The target was a DUF5318 domain-containing protein from Corynebacterium.

Target sequence: MFAYRYEISHEWARRQTLRDFHAGRLLLSDVCDADFLLRTASEFHGSPAERPCPICGGEMRDVKWVYGDALGRRANTARSEDEIDRLVAEVGPITVHFVEVCPECKWNYLCKAFTACPVG

Starting binder sequence: GKRIRLIFYYYATKGPSAGELKSIIFDVDLDKVTEEDLYKMLKKIYKTLREDPDPSSDEYWDAIYEANQALKRIDEYIKSQ

Folding the sequences together gives this model.
């Protein structure tokens, strides 16, 4: 059992990035730059996102990336909630990045970060 | 055009084939291959590995990262031409 704590939200920065793109201060290649790993991980390890791609209107995926010194080789991998629960039970608190990805146009953004903490 | 064969090895971890070395093979024409083709190759590797080994394992992620790095090097090569 774990809970997400200590939220760092990047939603304000995301809105500013989109304003800059729509104003022509950023190129499409500056915002639609998801690499192969992120795109494929979002499809195989992600879940359907609630909101559409802000660039192309397509369906997005949300993927959770895990970090922390105690994770060793398992750091920088994409995990499900069940896997995060097992990791937290094994190693204690870990950092989780919530990344949205459009597999179609390659838009991607780190929307928020949490610490996943054991509960109990 | 220039043709190469990519071979990605992995160990089966389930059933009677556990410990058996298996491979995923792509024949690639470097003059014709696109970024989207490379992305699709990585998707096929993911699909194969999701069946075996366990997607939560170090072996699964090691294979995914190795494949990604090889495909990225090819992408960089074709963009430099």
């Amino acid at each position: 059992m774990f809970a997400y704590r200590y939220e760092i939200s990047h939603e304000w920065a995301r809105r500013q990035t989109l304003r800059d793109f729509h104003a022509g201060r950023l190129l499409l290649s500056d915002v639609c730059d998801a690499d192969f790993l992120l795109r494929t991980a979002s499809e195989f390890h992600g879940s359907p996102a609630e909101r559409p791609c802000p660039i192309c209107g397509g369906e997005m995926r949300d993927v959770k990336w895990v970090y922390g010194d105690a994770l060793g080789r398992r750091a920088n991998t994409a995990r499900s909630e069940d896997e995060i629960d097992r990791l937290v039970a094994e190693v204690g608190p870990i950092t989780v990045h919530f990344v949205e990805v459009c597999p179609e146009c390659k838009w991607n953004y780190l929307c928020k970060a949490f610490t996943a903490c054991p509960v109990g | 055009g220039k043709r190469i064969r990519l071979i990605f090895y992995y160990y089966a971890t389930k059933g009677p084939s556990a410990g058996e070395l298996k491979s995923i093979i792509f024949d690639v024409d470097l003059d014709k291959v696109t970024e989207e083709d490379l992305y699709k190759m990585l998707k096929k590797i993911y699909k194969t590995l999701r069946e075996d080994p366990d997607p939560s394992s170090d072996e699964y992620w090691d294979a995914i990262y190795e494949a990604n790095q090889a495909l990225k090097r090819i992408d960089e090569y074709i963009k430099s031409q």

Nothing here was measured at the bench: every structure and outcome is a computed prediction.

The first candidate was Y60L, in the binder's second helix, where the tyrosine lay against target H45 and hydrogen-bonded to it. Carrying Y60L, the binder was predicted to bind far worse than the starting design, which served as the initial template. No reliable binding position emerged, perhaps because leucine offers neither an aromatic ring nor a hydroxyl.

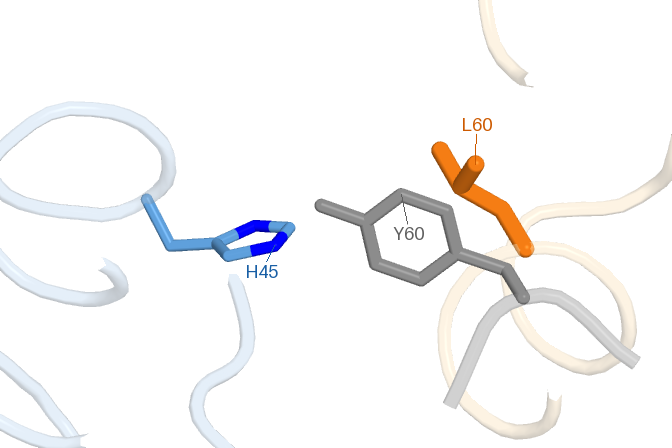
Y60L beside target H45, with the old side chain in gray, the new one in orange and the target in blue. In every panel, a dashed line is a polar contact in that particular model; some don't hold up in repeat predictions, and the text doesn't count them.

Next came E35K, I64V and D75P. E35, in the first helix, touched target F36 and formed a salt bridge with target K106; in the second helix, I64 grazed target L37 and D75 met F36. Bearing these substitutions, the binder was expected to bind much less strongly. Its placement was uncertain, with both the charge reversal and the helical proline plausible causes.

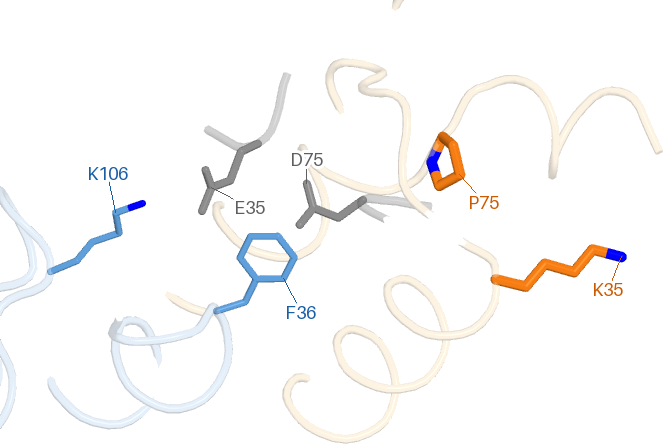
E35K and D75P overlaid on the template's pose, with target F36 and K106.

D62P replaced a second-helix aspartate that paired with target R73. The prediction was that it severely impaired binding. No clear arrangement formed, possibly because proline both removes the salt bridge and interrupts a helix's backbone hydrogen bonds.

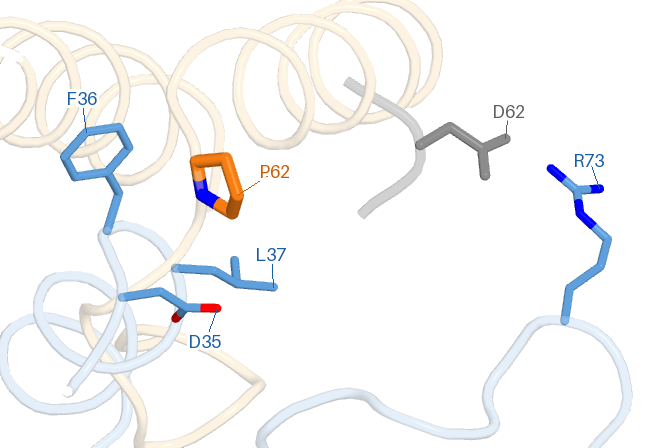
D62P overlaid on the template's pose, with target D35, F36, L37 and R73.

W61Y, Y65F and K72Q changed the second helix together. W61 rested on target H45, T77 and A78, Y65 touched target L37 and hydrogen-bonded to N76, and K72 met target F36. Predicted affinity fell steeply. The complex was too uncertain to show whether the smaller ring, missing hydroxyl or lost charge mattered.

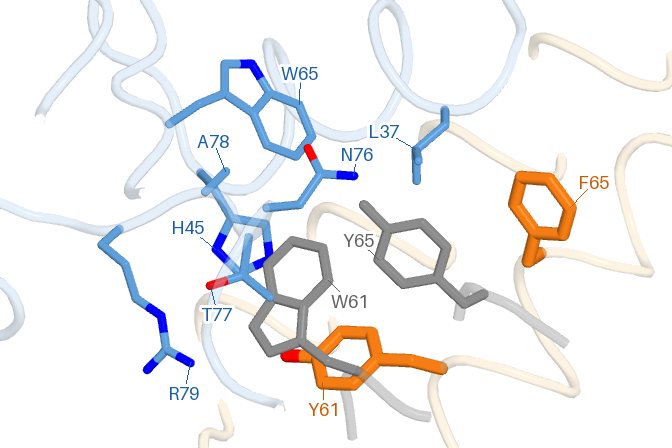
W61Y and Y65F overlaid on the template's pose, near target L37, H45, N76, T77 and A78.

Another candidate combined L38F, L42K and N68I. Both first-helix leucines touched target F36, L42 also reached T40, and N68 in the second helix met target L37. With these changes, the binder was modelled as binding far worse than the template. It could not be placed reliably; burying lysine's charge against a greasy surface may have contributed.

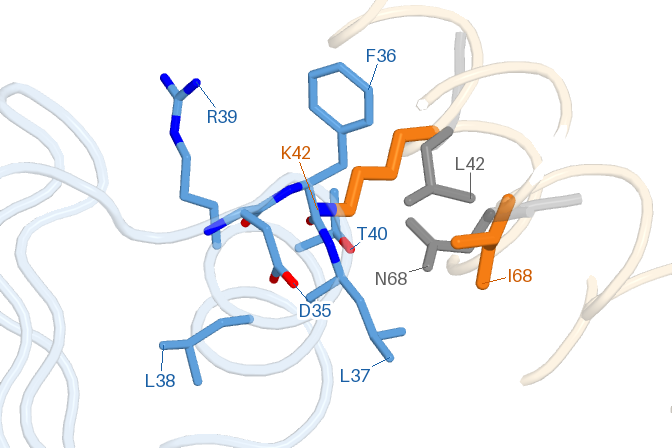
L42K and N68I overlaid on the template's pose, near target F36, L37 and T40.

Y46F removed the hydroxyl from a first-helix tyrosine lying against target T40 and F44. Bearing this substitution, the binder was predicted to hold the target much more weakly. No dependable pose remained, which the contacts did not explain, since Y46 had shown no hydrogen bond to the target.

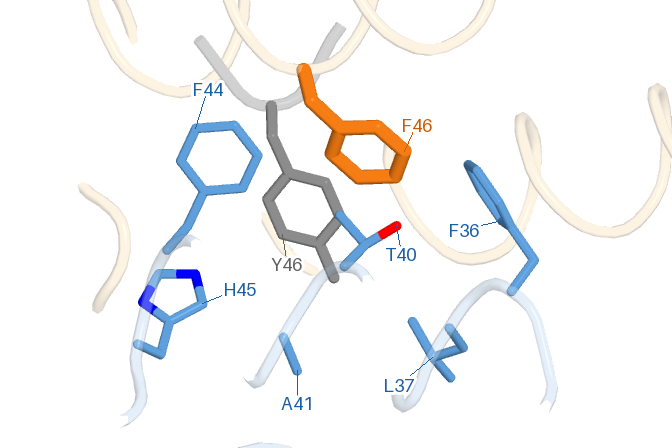
Y46F with target residues including T40, F44 and H45.

W61H exchanged the tryptophan over target H45, T77 and A78 for histidine. The prediction was that it improved binding, and this candidate became the template. H61 lay against target R79 and hydrogen-bonded to E83, suggesting that a compact polar ring suited this charged patch. Binder L42 and K72 gained contact with target L37, and binder Y39 shifted its packing from target R39 to E43. Binder E36 lost its salt bridge to target R39, and binder S56 its backbone hydrogen bond to R79.

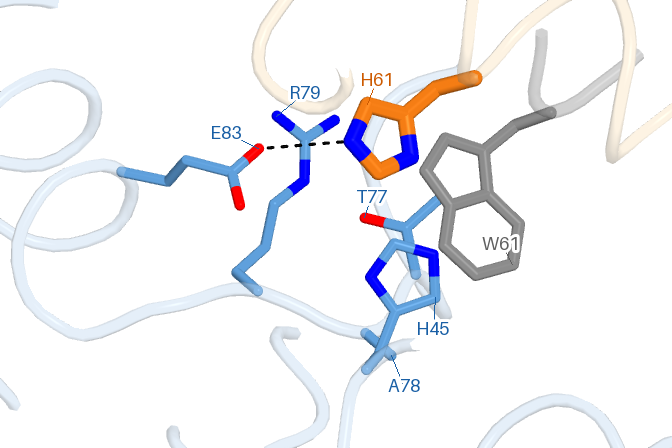
W61H with target H45, T77, A78, R79 and E83.

With H61 in place, S23N altered a second-strand serine that had no lasting contact with the target. Predicted affinity stayed about level, and the template was kept. N23 also stayed clear of the interface, which may explain the tolerance, although binder Y39 stopped packing against target E43.

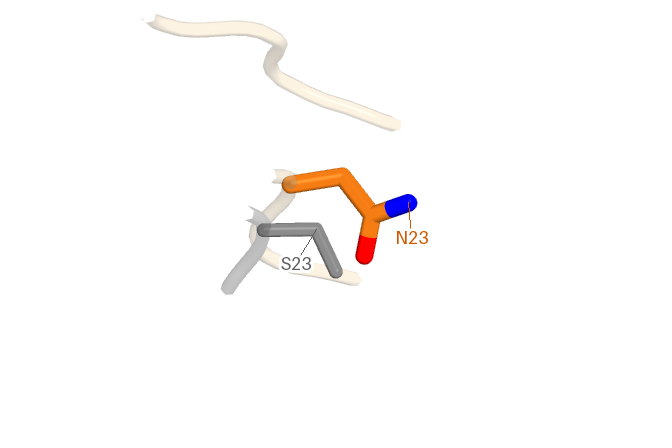
S23N, with no target residue close enough to draw.

D54E lengthened a loop aspartate that made no regular contact with the target. Carrying D54E, the binder was predicted to bind far worse than the template. Its position became uncertain. The contacts offered no explanation, though the shorter side chain might have helped shape the loop.

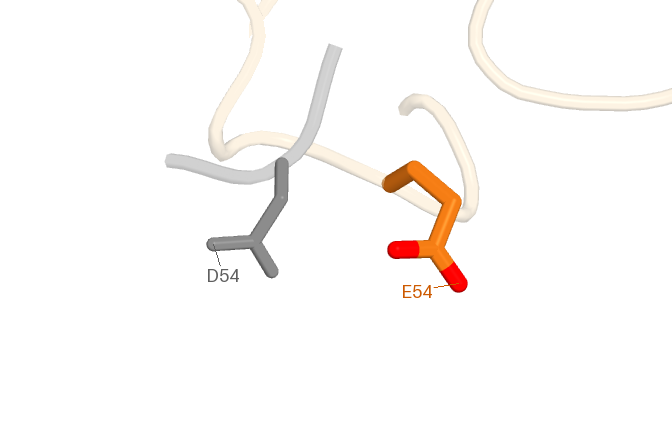
D54E overlaid on the template's pose, with no target residue nearby.

D58W replaced a second-helix aspartate that, in this template, formed a salt bridge with target R74. With tryptophan there, the binder was expected to bind much less strongly. W58 found no stable partner, so the lost charge pair was a likely cause. Binder Y39 shifted its packing from target E43 to R39, binder K72 left target L37, and binder R50 lost its hydrogen bond to the backbone of target F44.

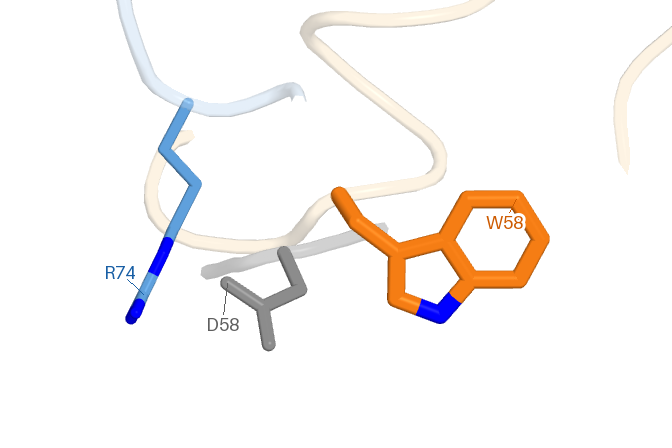
D58W with target R74.

E20K, D54E and E59N changed the second strand, a loop and the second helix, all at positions without persistent target contacts. Together they were predicted to impair binding greatly. The new residues made no such contacts either, but the binder shifted, and its Y39, S56 and K72 lost their packing against target E43, E83 and L37, respectively. D54E was the natural suspect, given its result alone.

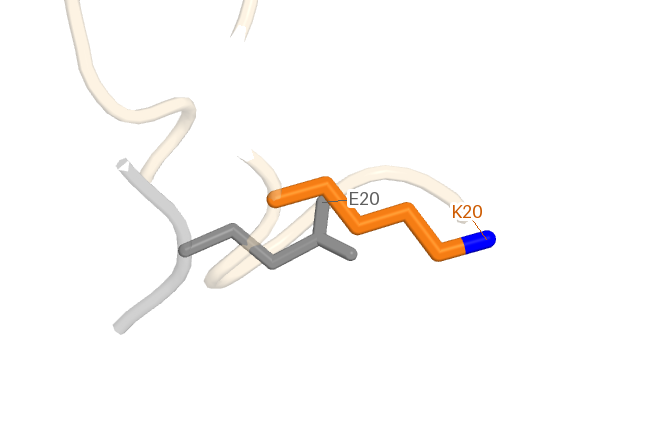
E20K, with no target residue close enough to draw.

E35R, R50L and K72T followed. E35 touched target F36, R50 in the first helix lay against target F44 and hydrogen-bonded to its backbone, and K72 met target L37. Computed affinity dropped sharply. No trustworthy complex emerged, and the reversed charge or either shortened side chain could have been responsible.

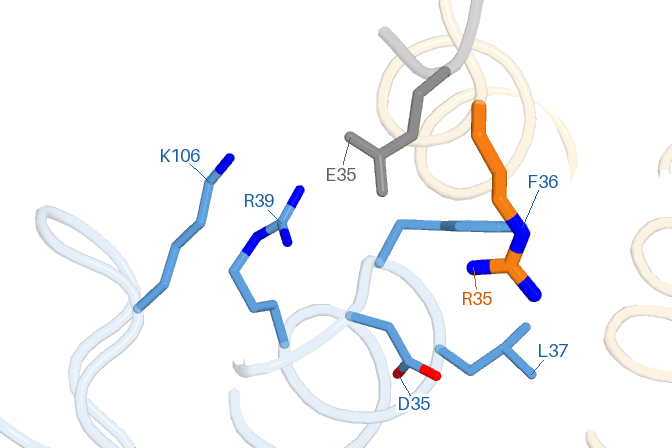
E35R overlaid on the template's pose, near target F36, R39 and K106.

The next candidate joined L38I, Y46W and Y65E. L38 touched target F36, Y46 spanned target T40, F44 and H45, and Y65 had no stable partner in this template. Carrying all three, the binder was predicted to fare far worse. I38 still met F36 and E65 remained unengaged, but W46 kept only F44, and binder K72 left target L37. Tryptophan may have fitted poorly, though its effect was not isolated.

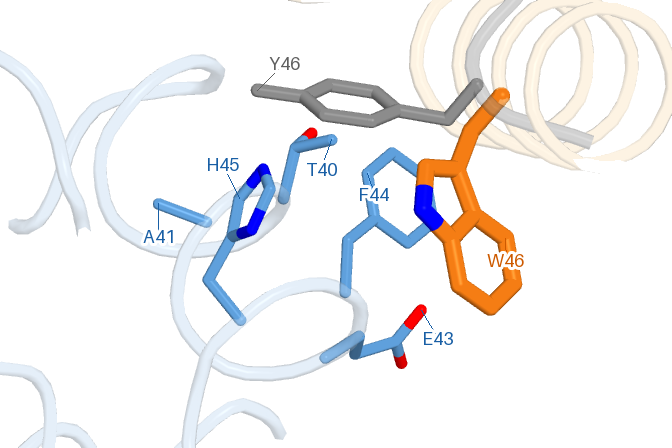
Y46W with target T40, A41, E43, F44 and H45.

E35V put valine in place of the glutamate beside target F36. Bearing this substitution, the binder was modelled as binding much less strongly. It had no convincing placement. As with lysine and arginine here, losing the long acidic side chain may have mattered on a surface that includes target R39 and K106.

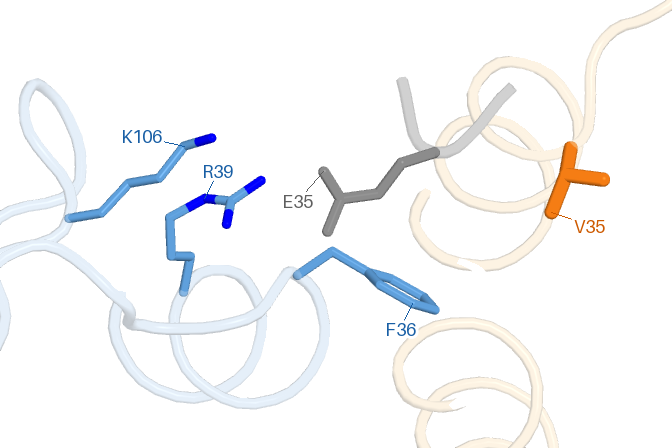
E35V overlaid on the template's pose, with target F36, R39 and K106.

E35K, Y39L and L42F changed first-helix residues surrounding target F36. Y39 also touched target T40 and hydrogen-bonded to E43, while L42 reached target L37 and T40. The combination was predicted to damage binding badly. No reliable contacts could be read; plausible causes included the reversed charge, the missing tyrosine and crowding by phenylalanine.

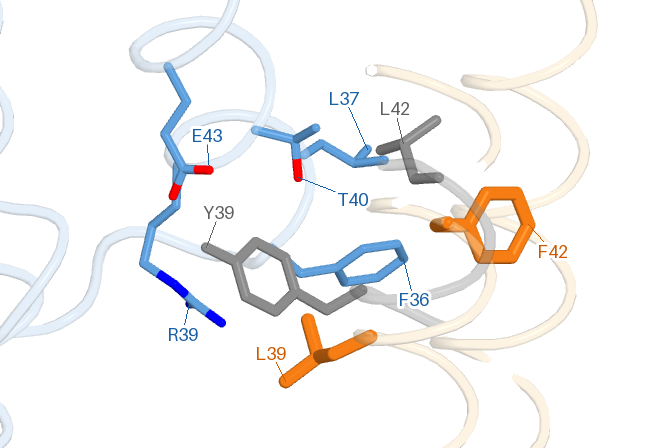
Y39L and L42F overlaid on the template's pose, with target F36, L37, R39, T40 and E43.

Y39P, L42H and D58R altered that same tyrosine and leucine, plus the aspartate paired with target R74. Predicted affinity went down. P39 touched only target F36, and R58 had no lasting partner, losses that may have outweighed the gains. H42 kept leucine's contacts and added a hydrogen bond to target T40, while binder H61 gained one to target R79. Binder E35 and K72 lost their packing against target F36 and L37, respectively.

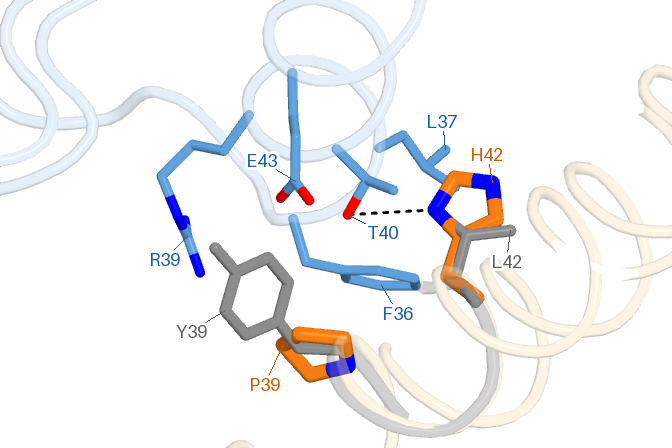
L42H and Y39P with target F36, L37, R39, T40 and E43.

D58N, Y60E and D62E changed second-helix residues that engaged target R74, H45 and R73, respectively. Carrying these, the binder was expected to bind far worse than the template. Its pose was unresolved. Losing the tyrosine fitted the Y60L result, but the altered aspartates could also have contributed.

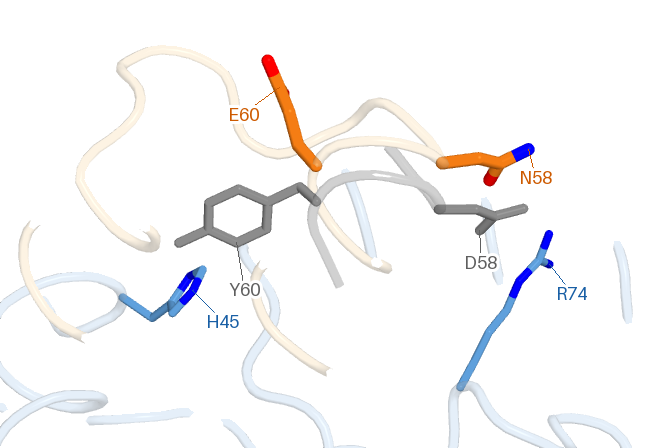
Y60E and D58N overlaid on the template's pose, with target H45 and R74.

E20K, P53M and E76D altered the second strand, a loop and the second helix, where none of the old residues consistently touched the target. Bearing these substitutions, the binder was predicted to bind more strongly, and it became the template. The new residues also lacked lasting contacts, but binder E36 regained its salt bridge to target R39 and binder Y39 again lay against that arginine. Binder R50 lost its hydrogen bond to the backbone of target F44. The benefit was presumably indirect, and no single substitution could be credited.

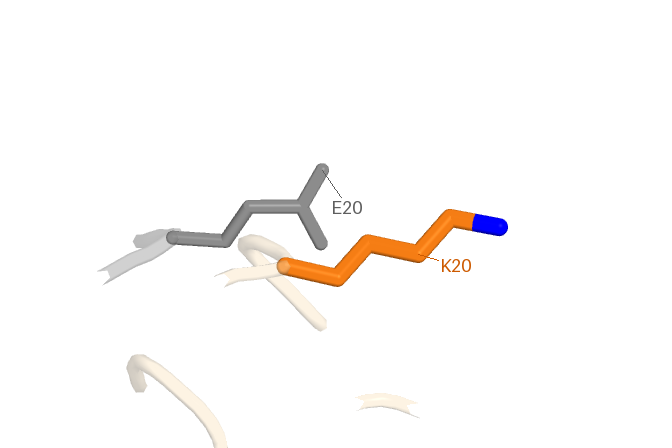
E20K, with no target residue close enough to draw.

That candidate was the best overall. It carried E20K, P53M, W61H and E76D, had a confidently modelled interface, and was predicted to bind far better than the starting design.

Final binder sequence: GKRIRLIFYYYATKGPSAGKLKSIIFDVDLDKVTEEDLYKMLKKIYKTLREDMDPSSDEYHDAIYEANQALKRIDDYIKSQ

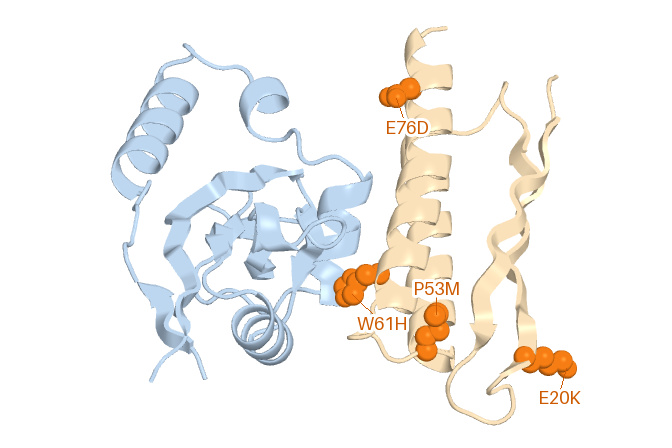
The whole final complex, with the target in pale blue, the binder in pale orange and the side chains changed by E20K, P53M, W61H and E76D as orange spheres.

For this target, the predictions favored two helices covering its hydrophobic F36, L37 and F44. Binder E35, L38, Y39, L42, L71 and D75 surrounded F36, while L42, N68 and K72 covered L37, and K43, Y46, K47 and R50 met F44. Single substitutions favored glutamate over valine at binder position 35, tyrosine over phenylalanine at 46, and tyrosine over leucine at 60, facing target H45.

Around that core, the predictions favored polar partners: histidine at binder position 61 for target R79 and E83, and aspartates at 58 and 62 near target R73 and R74. Binder E36 paired with target R39, and binder Y39 and S56 hydrogen-bonded to target E43 and R86, respectively. The predictions argued against removing those aspartates, putting proline in the helices, or lengthening binder D54, despite its lack of target contacts. Positive charge at binder positions 35 or 42 and tryptophan at 46 also looked worth avoiding, though those appeared only alongside other substitutions.